# Tuning an antibody Fv against an archaeal DUF3227 protein

The target, a DUF3227 domain-containing protein from a Candidatus Bathyarchaeota archaeon: MTETEELFNNILIEAIDEGLLILSESGREVVYFHLHNFYGLKKEDIPKNLVTFLNCIRKIFGSGAFVIEKSIIRTLYKKIGLEFSEKEEYDFIKCLDALKEHFRKGL

The starting Fv: VH: DVQLVESGGGLVQPGGSRKLSCAASGFTFSDYFMHWVRQAPEMGLEWVAYINELGDVTYYGDTVKGRFTISRDNPKNTLFLQMTSLRSEDTAMYYCARFDYNLPDYYYGMDYWGQGTSVTVSS VL: NIMLTQSPSSLAVSAGERVTMSCKSTQSLDFSPLGKSLLAWYQQKPGQSPKLLIYWASTRYSGVPDRFTGSGSGTDFTLTINSVQPEDLAVYYCHQLRRPWTFGGGTKLEIK

This is the structural model for those sequences.
């Protein structure tokens, strides 16, 4: 893993951490426990396993998962210095991939 | 009407192989973790394996790890258990079970089980 | 691995009596963020597959009669049947959800 990729992944983990606070501190810890206990996914490994993370969030929260996903994306935009604009449709994975590419090019 | 129907059991020689199936109906199969649980004659329950909704996460009990493979075919609403290197202690009724959870409402459990299929490993 | 020990292994009571059975784990099943325990109870009637009875140690699954009560925390858990009915003849299993997942050995309840 390149130094740039590692830096982006650390920023993404921070954005996930902060974005999940929409659930409260206890709610965030429930999500992390569930990811590890049922999906075998540790917090530090989420950036390499985004599809698993996303599927888990959507199963836990149903239609409410969209709010959490948007919170994470909005937080990540802020951390990398970009303006977040609301979209009528979005793909969480495609958004994160685009932000990762932007981050890599901006260095 | 949630239904789970296991099949593919029967008599098998030690060291042999057997593939069990579990046909699901009455619910959106791809939304649920699925489990295999077994029960030897006159014995208690033993958890065997689970697989997540998409089939990309699997986990096995220590007694079957390396010999059994859980898989699913979501378009066909079918769960599988491929068993190899069978031993006499694998003789049991094999149940498939649906596992669900909703952490905001503090719900989880294997809420629907099949009727089971019997595997007998004998010379 | 977390082992679950159930006691007694079997018992027989008259209908209407109160029954208590125990499940003890080798490690804490506490989940402190929710103040709950990762323990479930299953009922298996003769010739039938198991049915979910209690989850989070004390929450009744949908349709389970009020006479079934789960309690306990940490390593010590109890299933109580307040007034046993003839249809409660079954083996009762506890089950824990810290990986790897294990069942207790069961408690067989007979009705005189």
């Amino acid at each position: 893993m390149t130094e740039t990729e590692e830096l982006f992944n650390n920023i993404l983990i921070e954005a996930i951490d902060e974005g999940l606070l929409i659930l409260s501190e206890s709610g965030r810890e429930v999500v992390y426990f569930h990811l590890h206990n049922f999906y075998g996914l540790k917090k530090e490994d989420i950036p390499k396993n985004l599809v698993t993370f996303l599927n888990c969030i959507r199963k836990i929260f149903g239609s409410g998962a969209f709010v959490i996903e948007k919170s994470i994306i909005r937080t990540l935009y802020k951390k990398i210095g970009l303006e977040f604009s609301e979209k009528e449709e979005y793909d969480f994975i495609k958004c994160l991939d685009a932000l990762k590419e932007h981050f890599r090019k901006g260095l | 009407d949630v239904q789970l129907v296991e099949s593919g059991g029967g008599l098998v020689q030690p060291g042999g192989s057997r593939k069990l199936s579990c046909a699901a109906s009455g619910f959106t199969f791809s939304d649920y973790f699925m489990h295999w649980v077994r029960q030897a004659p006159e014995m208690g329950l033993e958890w065997v394996a689970y697989i997540n909704e998409l089939g990309d996460v699997t986990y096995y009990g220590d007694t079957v790890k390396g010999r059994f493979t859980i898989s699913r075919d979501n378009p066909k609403n079918t769960l599988f258990l491929q068993m190899t290197s069978l031993r006499s202690e694998d003789t049991a009724m094999y149940y498939c079970a649906r596992f669900d959870y909703n952490l905001p409402d503090y719900y989880y459990g294997m809420d629907y089980w099949g009727q089971g299929t019997s595997v007998t490993v004998s010379s | 691995n977390i082992m679950l020990t159930q006691s007694p292994s079997s018992l027989a009571v008259s209908a209407g009596e109160r029954v208590t059975m125990s499940c003890k784990s080798t490690q804490s099943l506490d989940f402190s963020p929710l103040g709950k325990s990762l323990l479930a109870w299953y009922q298996q009637k003769p010739g039938q597959s198991p049915k979910l009875l209690i989850y989070w140690a004390s929450t009744r699954y949908s349709g389970v009669p009020d006479r079934f009560t789960g309690s306990g925390s940490g390593t010590d858990f109890t299933l109580t049947i307040n007034s046993v009915q003839p249809e409660d003849l079954a083996v009762y299993y506890c089950h824990q959800l810290r990986r790897p997942w294990t069942f207790g050995g069961g408690t067989k309840l007979e009705i005189k």

The site was largely helical, running from Ser26 to Tyr39 and from Thr52 to Phe61, with Gly40 in a loop. Binder residues are marked VH or VL and numbered sequentially along each chain; unmarked residues are the target's. Every structure and outcome here came from computational prediction, and none was measured at the bench. Each trial was compared with the best design so far, the parent sequence, which changed only when predicted binding improved.

## The aromatic patch and Ile60

Trial 1 put threonine in place of VH Asn52, which lay against Tyr39, and isoleucine in place of VL Leu97, whose backbone hydrogen-bonded to Asn37. Basically, the pair pushed predicted binding upward, and both were kept. Each preserved its contact, and VL Ile97 also reached Phe38. That extra nonpolar packing may have helped, though neither replacement was tested alone.

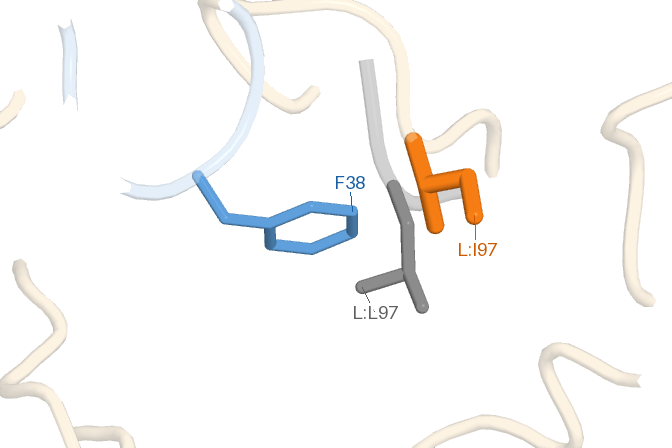
Isoleucine in place of VL Leu97 beside Phe38, with the old side chain gray, the new one orange and target residues blue. Dashes in these pictures mark polar contacts in a single prediction; some don't hold up in repeat predictions, and the text doesn't count them.

Trial 2 put alanine in place of VH Leu54, which grazed Asn55, and phenylalanine in place of VH Leu103, which rested on Ile60. Together they gave an improvement in modelled binding and were carried forward. The alanine still grazed Asn55, while VH Phe103 kept the packing and added a main-chain hydrogen bond with Ile60. VH Glu53 also settled against Tyr39, so the gain may have come from a better seating of both loops.

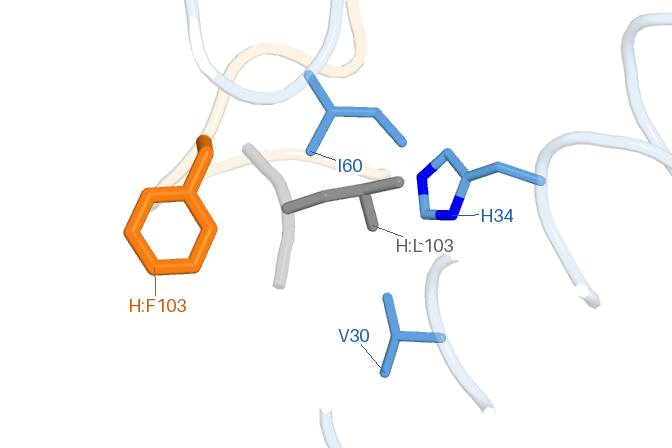
Phenylalanine in place of VH Leu103, with Val30, His34 and Ile60.

Trial 3 tried arginine in place of VH Tyr32, which brushed Lys59, and phenylalanine in place of VH Tyr106, which covered Val30 and His34. For predicted binding this was inconsequential, and the parent sequence stood. The arginine found no stable partner; the phenylalanine kept both contacts and added Ile60. The lost hydroxyl was apparently dispensable.

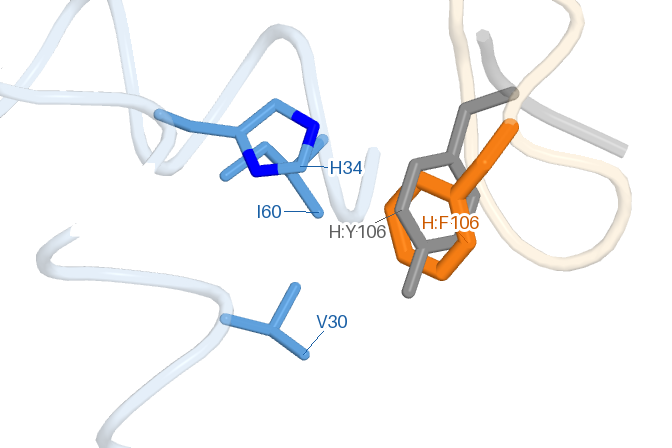
Phenylalanine in place of VH Tyr106, with Val30, His34 and Ile60.

Trial 4 put phenylalanine in place of VH Tyr101, which sat among His34, Tyr39, Lys59 and Ile60 and hydrogen-bonded to Tyr39. The calculation suggested better binding, and the replacement was kept. The hydrogen bond went, but the ring held its neighbours and gained Phe38. Burying a hydroxyl means stripping away its water, and in this largely nonpolar pocket the bond probably had not repaid that cost.

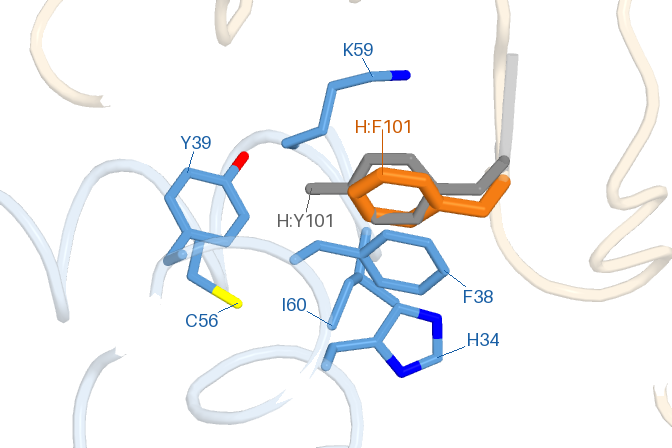
Phenylalanine in place of VH Tyr101, among His34, Phe38, Tyr39, Lys59 and Ile60.

Trial 5 combined proline in place of VH Phe33, which lay on Phe38 and Tyr39, with tyrosine in place of VH Phe101 in that pocket. This pushed predicted binding sharply downward. The proline made no lasting contact, the tyrosine retained only His34, and VH Asp100 lost its salt bridge to Lys59. Disturbing both rings that touched Phe38 and Tyr39 at once probably loosened the centre of the interface.

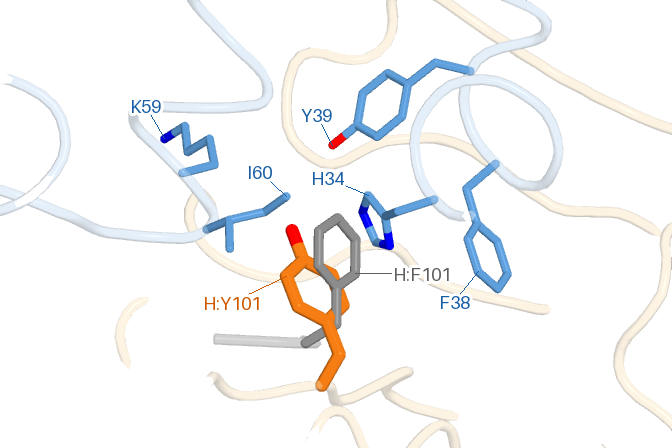
Tyrosine in place of VH Phe101, with His34, Phe38, Tyr39, Lys59 and Ile60.

## Around Lys59 and the VL edge

Trial 6 used tyrosine in place of VH Glu53, which hydrogen-bonded to Tyr39 and leaned on it and Lys59, and methionine in place of VH Phe103, which lay on Ile60 and Phe61. The result was a steep decline in computed binding. The tyrosine traded Tyr39 for Asn55, the methionine packed without the main-chain bond to Ile60, and VH Phe101 slipped off Tyr39. Losing either polar anchor could have contributed.

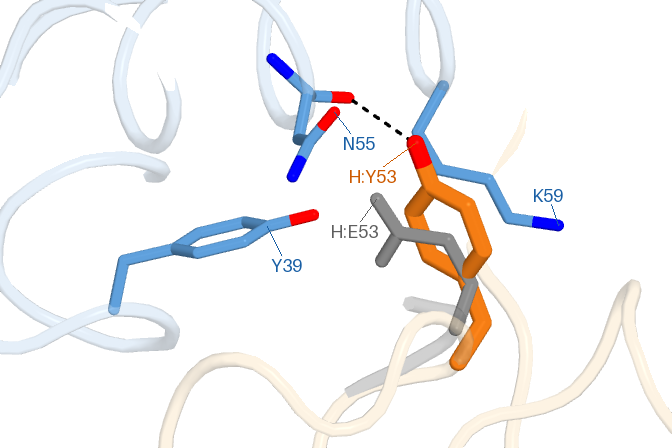
Tyrosine in place of VH Glu53, with Tyr39, Asn55 and Lys59.

Trial 7 put glutamine in place of VH Asp100, the salt-bridge partner of Lys59, and asparagine in place of VL Leu38, which packed against the target's Phe33. For predicted binding the pair was harmful. The glutamine had no consistent contact, and the asparagine only skimmed Phe33. Both losses made chemical sense, since a neutral amide supplies neither a countercharge nor a good nonpolar surface, but their shares could not be separated.

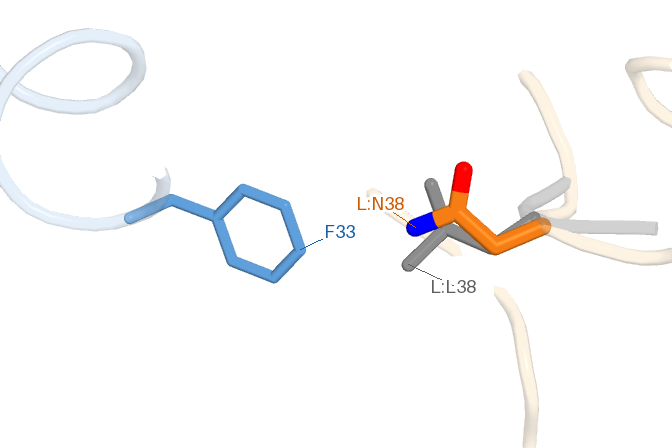
Asparagine in place of VL Leu38, beside the target's Phe33.

Trial 8 tried asparagine in place of VH Phe33, over Phe38 and Tyr39, and aspartate in place of VH Glu53, between Tyr39 and Lys59. The model suggested poorer binding. Both new residues hydrogen-bonded to Tyr39, and the aspartate formed a salt bridge with Lys59. Yet neither packed against Tyr39, and VH Phe101 left it too. The polar gains seemingly did not make up for uncovering that ring.

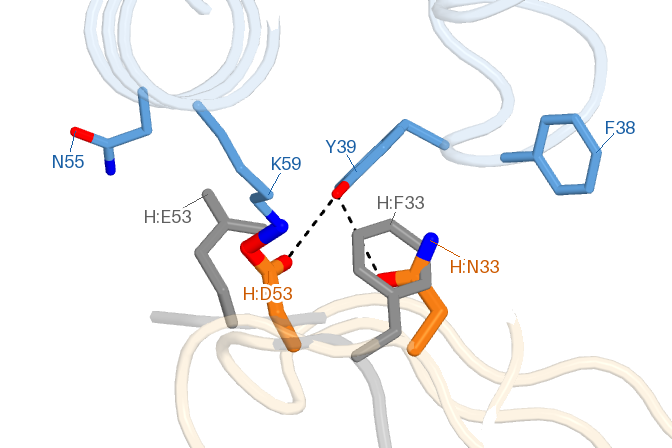
Aspartate in place of VH Glu53 and asparagine in place of VH Phe33, with Phe38, Tyr39, Asn55 and Lys59.

Trial 9 put serine in place of VH Phe99, which rested on Phe38, and isoleucine in place of VL Pro33, which met Glu29. Basically, predicted binding fell a long way. The isoleucine added Val30, but the serine lost Phe38, and VH Phe101 came away from His34, Tyr39 and Lys59. The ring of VH Phe99 may have braced its loop, although losing the rigid proline could also have mattered.

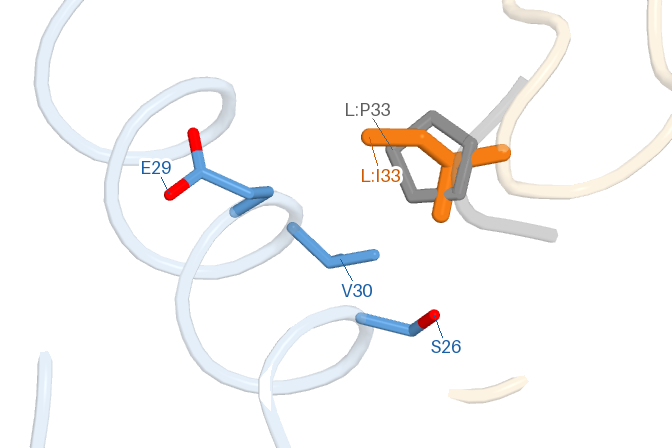
Isoleucine in place of VL Pro33, with Ser26, Glu29 and Val30.

## The stretch from His36 to Gly40

Trial 10 brought proline in place of VH Phe33, over Phe38 and Tyr39; phenylalanine in place of VH Tyr59, which had no steady contact; and serine in place of VH Asn102, which brushed Lys59 and Ile60. What came out was an improvement in predicted binding, and all three joined the parent sequence. The proline packed against Lys59, the serine hydrogen-bonded to that lysine's backbone and side chain, and VH Phe59 covered Tyr39 and Gly40. The same proline had fared badly in trial 5, so context evidently mattered: here VH Phe101 remained, and another ring had taken up Tyr39.

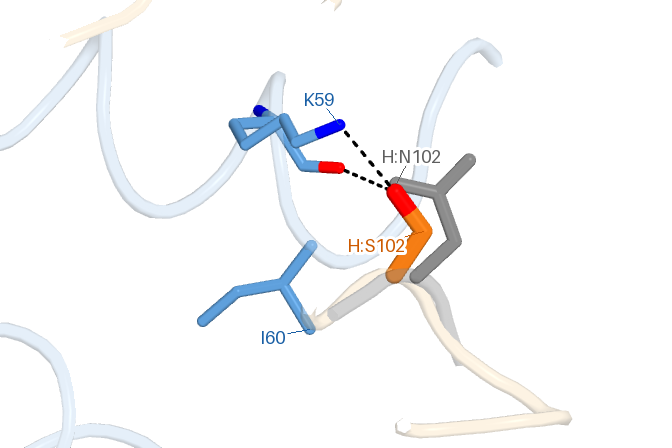
Serine in place of VH Asn102, with Lys59 and Ile60.

Trial 11 put tyrosine in place of VL Ile97, which touched Phe38 and bonded through its backbone to Asn37, and threonine in place of VL Arg99, which hydrogen-bonded to His36 and Asn37. For modelled binding this was very harmful. Both newcomers only grazed the target, and those hydrogen bonds vanished. Threonine probably lacked the reach of arginine, and the bulky tyrosine may have displaced the loop.

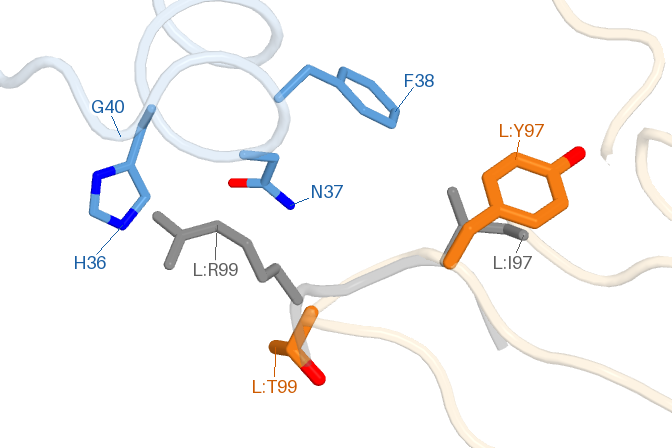
Tyrosine in place of VL Ile97 and threonine in place of VL Arg99, with His36, Asn37, Phe38 and Gly40.

Trial 12 tried methionine in place of VH Tyr50, which packed on Phe38 and hydrogen-bonded to its backbone; tryptophan in place of VH Phe59, over Tyr39 and Gly40; and leucine in place of VH Phe99, also against Phe38. The prediction was much poorer binding. The leucine held Phe38, but the methionine moved to Tyr39 and the tryptophan merely brushed Asn37. With the backbone bond gone and the rings reshaped, the Fv seemed to have shifted its footing.

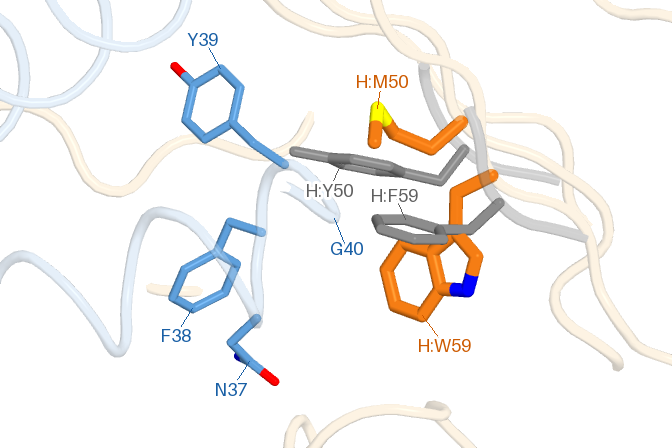
Tryptophan in place of VH Phe59 and methionine in place of VH Tyr50, with Asn37 through Gly40 and the old binder laid onto the new pose.

Trial 13 put glycine in place of VH Tyr32, at the fringe of Lys59; leucine in place of VH Tyr50, anchored on Phe38; and phenylalanine in place of VH Tyr106, over Val30 and His34. These drove predicted binding far down. The glycine still skimmed Lys59, the leucine touched Phe38 without a hydrogen bond, and the phenylalanine kept only Val30. Since that phenylalanine had been tolerated in trial 3, suspicion fell on the lost bond or on glycine loosening its loop.

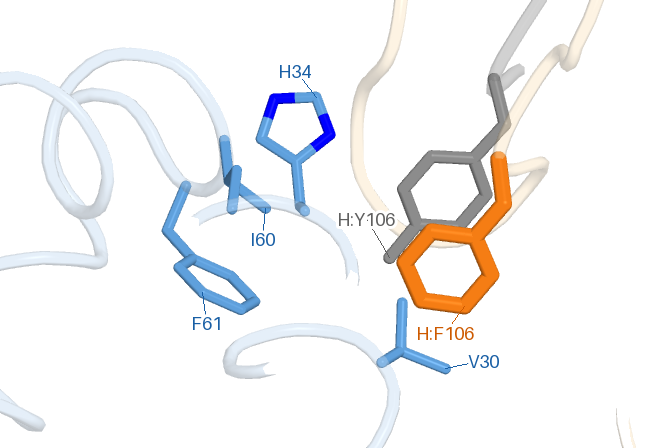
Phenylalanine in place of VH Tyr106, with Val30, His34, Ile60 and Phe61.

Trial 14 used phenylalanine in place of VH Val57, which touched Tyr39, and methionine in place of VH Phe59, over Tyr39 and Gly40. A decline in computed binding followed. The new ring spanned Phe38 to Gly40, but the methionine found no settled contact, and the bonds from VH Asp56 to Asn55 and VH Asp100 to Lys59 were lost. Relocating the ring may have nudged the other contacts out of register.

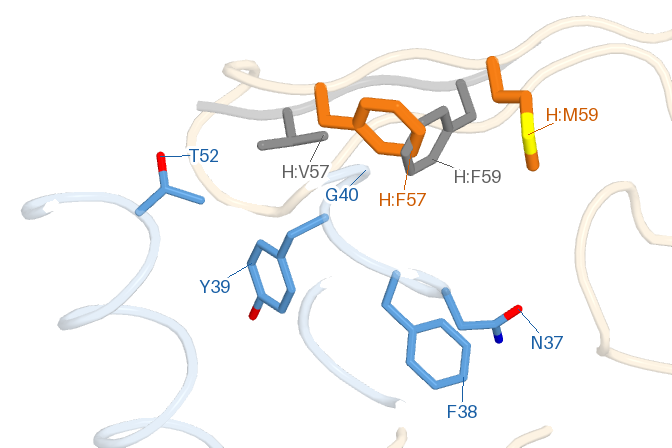
Phenylalanine in place of VH Val57 and methionine in place of VH Phe59, with Asn37 through Gly40 and Thr52.

## The rim and the Val30 surface

Trial 15 put glutamine in place of VL Arg98, which lightly touched the target's Phe33 and Asn37. For predicted binding it made no real difference, and it was not kept. The glutamine made the same glancing contacts, suggesting that the charge contributed little.

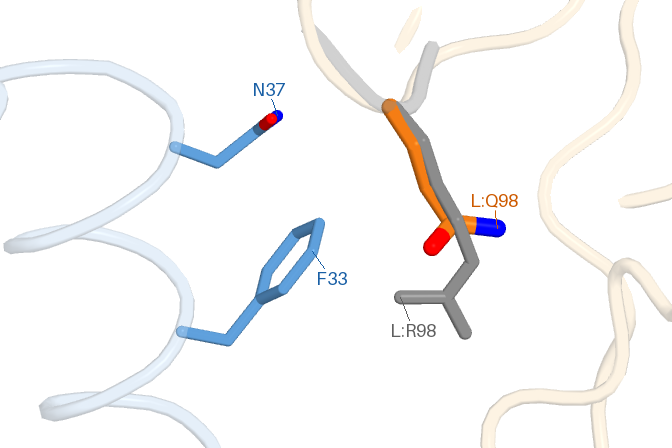
Glutamine in place of VL Arg98, with the target's Phe33 and Asn37.

Trial 16 tried serine in place of VH Ala54, at the edge of Asn55, and glutamate in place of VH Asp100, paired with Lys59. The model suggested essentially unchanged binding, so the parent sequence stayed. The serine remained peripheral and the glutamate kept the salt bridge. Set beside trial 7, this hinted that charge mattered more than length there.

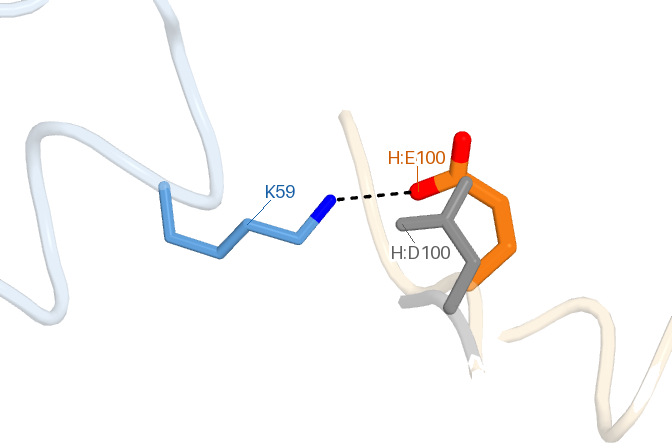
Glutamate in place of VH Asp100, with Lys59.

Trial 17 put leucine in place of VH Tyr106, over Val30 and His34. Basically, predicted binding stayed put, and the leucine was not adopted. It only skimmed Val30, His34 and Ile60, so close packing from this position seemed optional.

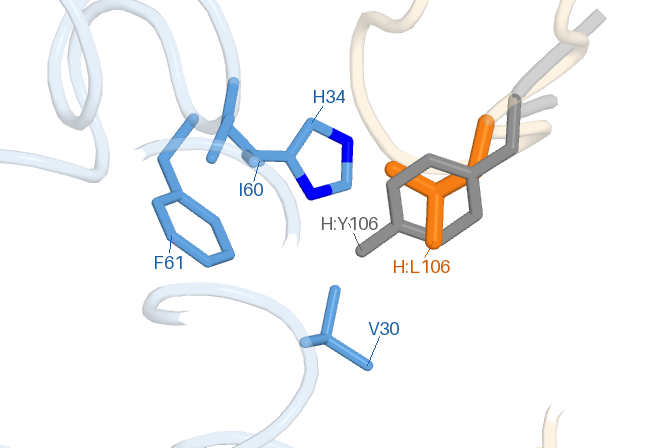
Leucine in place of VH Tyr106, with Val30, His34, Ile60 and Phe61.

## The whole interface

The best design came from trial 10, with a confidently modelled interface and far better predicted binding than the start. It had acquired VH Pro33, Thr52, Ala54, Phe59, Phe101, Ser102 and Phe103, plus VL Ile97.

Its sequence: VH: DVQLVESGGGLVQPGGSRKLSCAASGFTFSDYPMHWVRQAPEMGLEWVAYITEAGDVTFYGDTVKGRFTISRDNPKNTLFLQMTSLRSEDTAMYYCARFDFSFPDYYYGMDYWGQGTSVTVSS VL: NIMLTQSPSSLAVSAGERVTMSCKSTQSLDFSPLGKSLLAWYQQKPGQSPKLLIYWASTRYSGVPDRFTGSGSGTDFTLTINSVQPEDLAVYYCHQIRRPWTFGGGTKLEIK

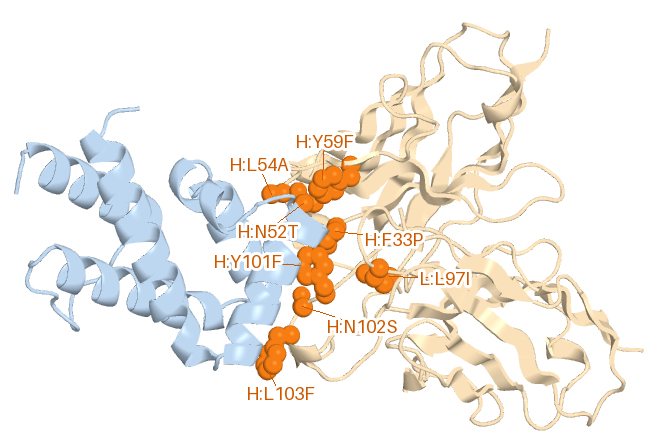
The final complex, with the target pale blue, the binder pale orange and side chains that differ from the start as orange spheres.

The predictions favored a close nonpolar cover over Phe38 and Tyr39, supplied by VH Phe59, Phe99 and Phe101 and VL Ile97, with VH Phe103 on Ile60 and Phe61. The clearest single preference was phenylalanine over tyrosine at VH 101. Around that core, they favored an acid at VH 100 and serine at VH 102 for Lys59, VH Glu53 for Tyr39, and VH Tyr50 and VL Arg99 for the target backbone from His36 to Phe38, though these inferences rested on combined replacements. VH 54, VH 106 and VL 98 tolerated the alternatives tried. The changes to avoid, by these predictions, were trading core rings for small polar side chains, removing those hydrogen-bond anchors, and adding bulk at the expense of existing contacts.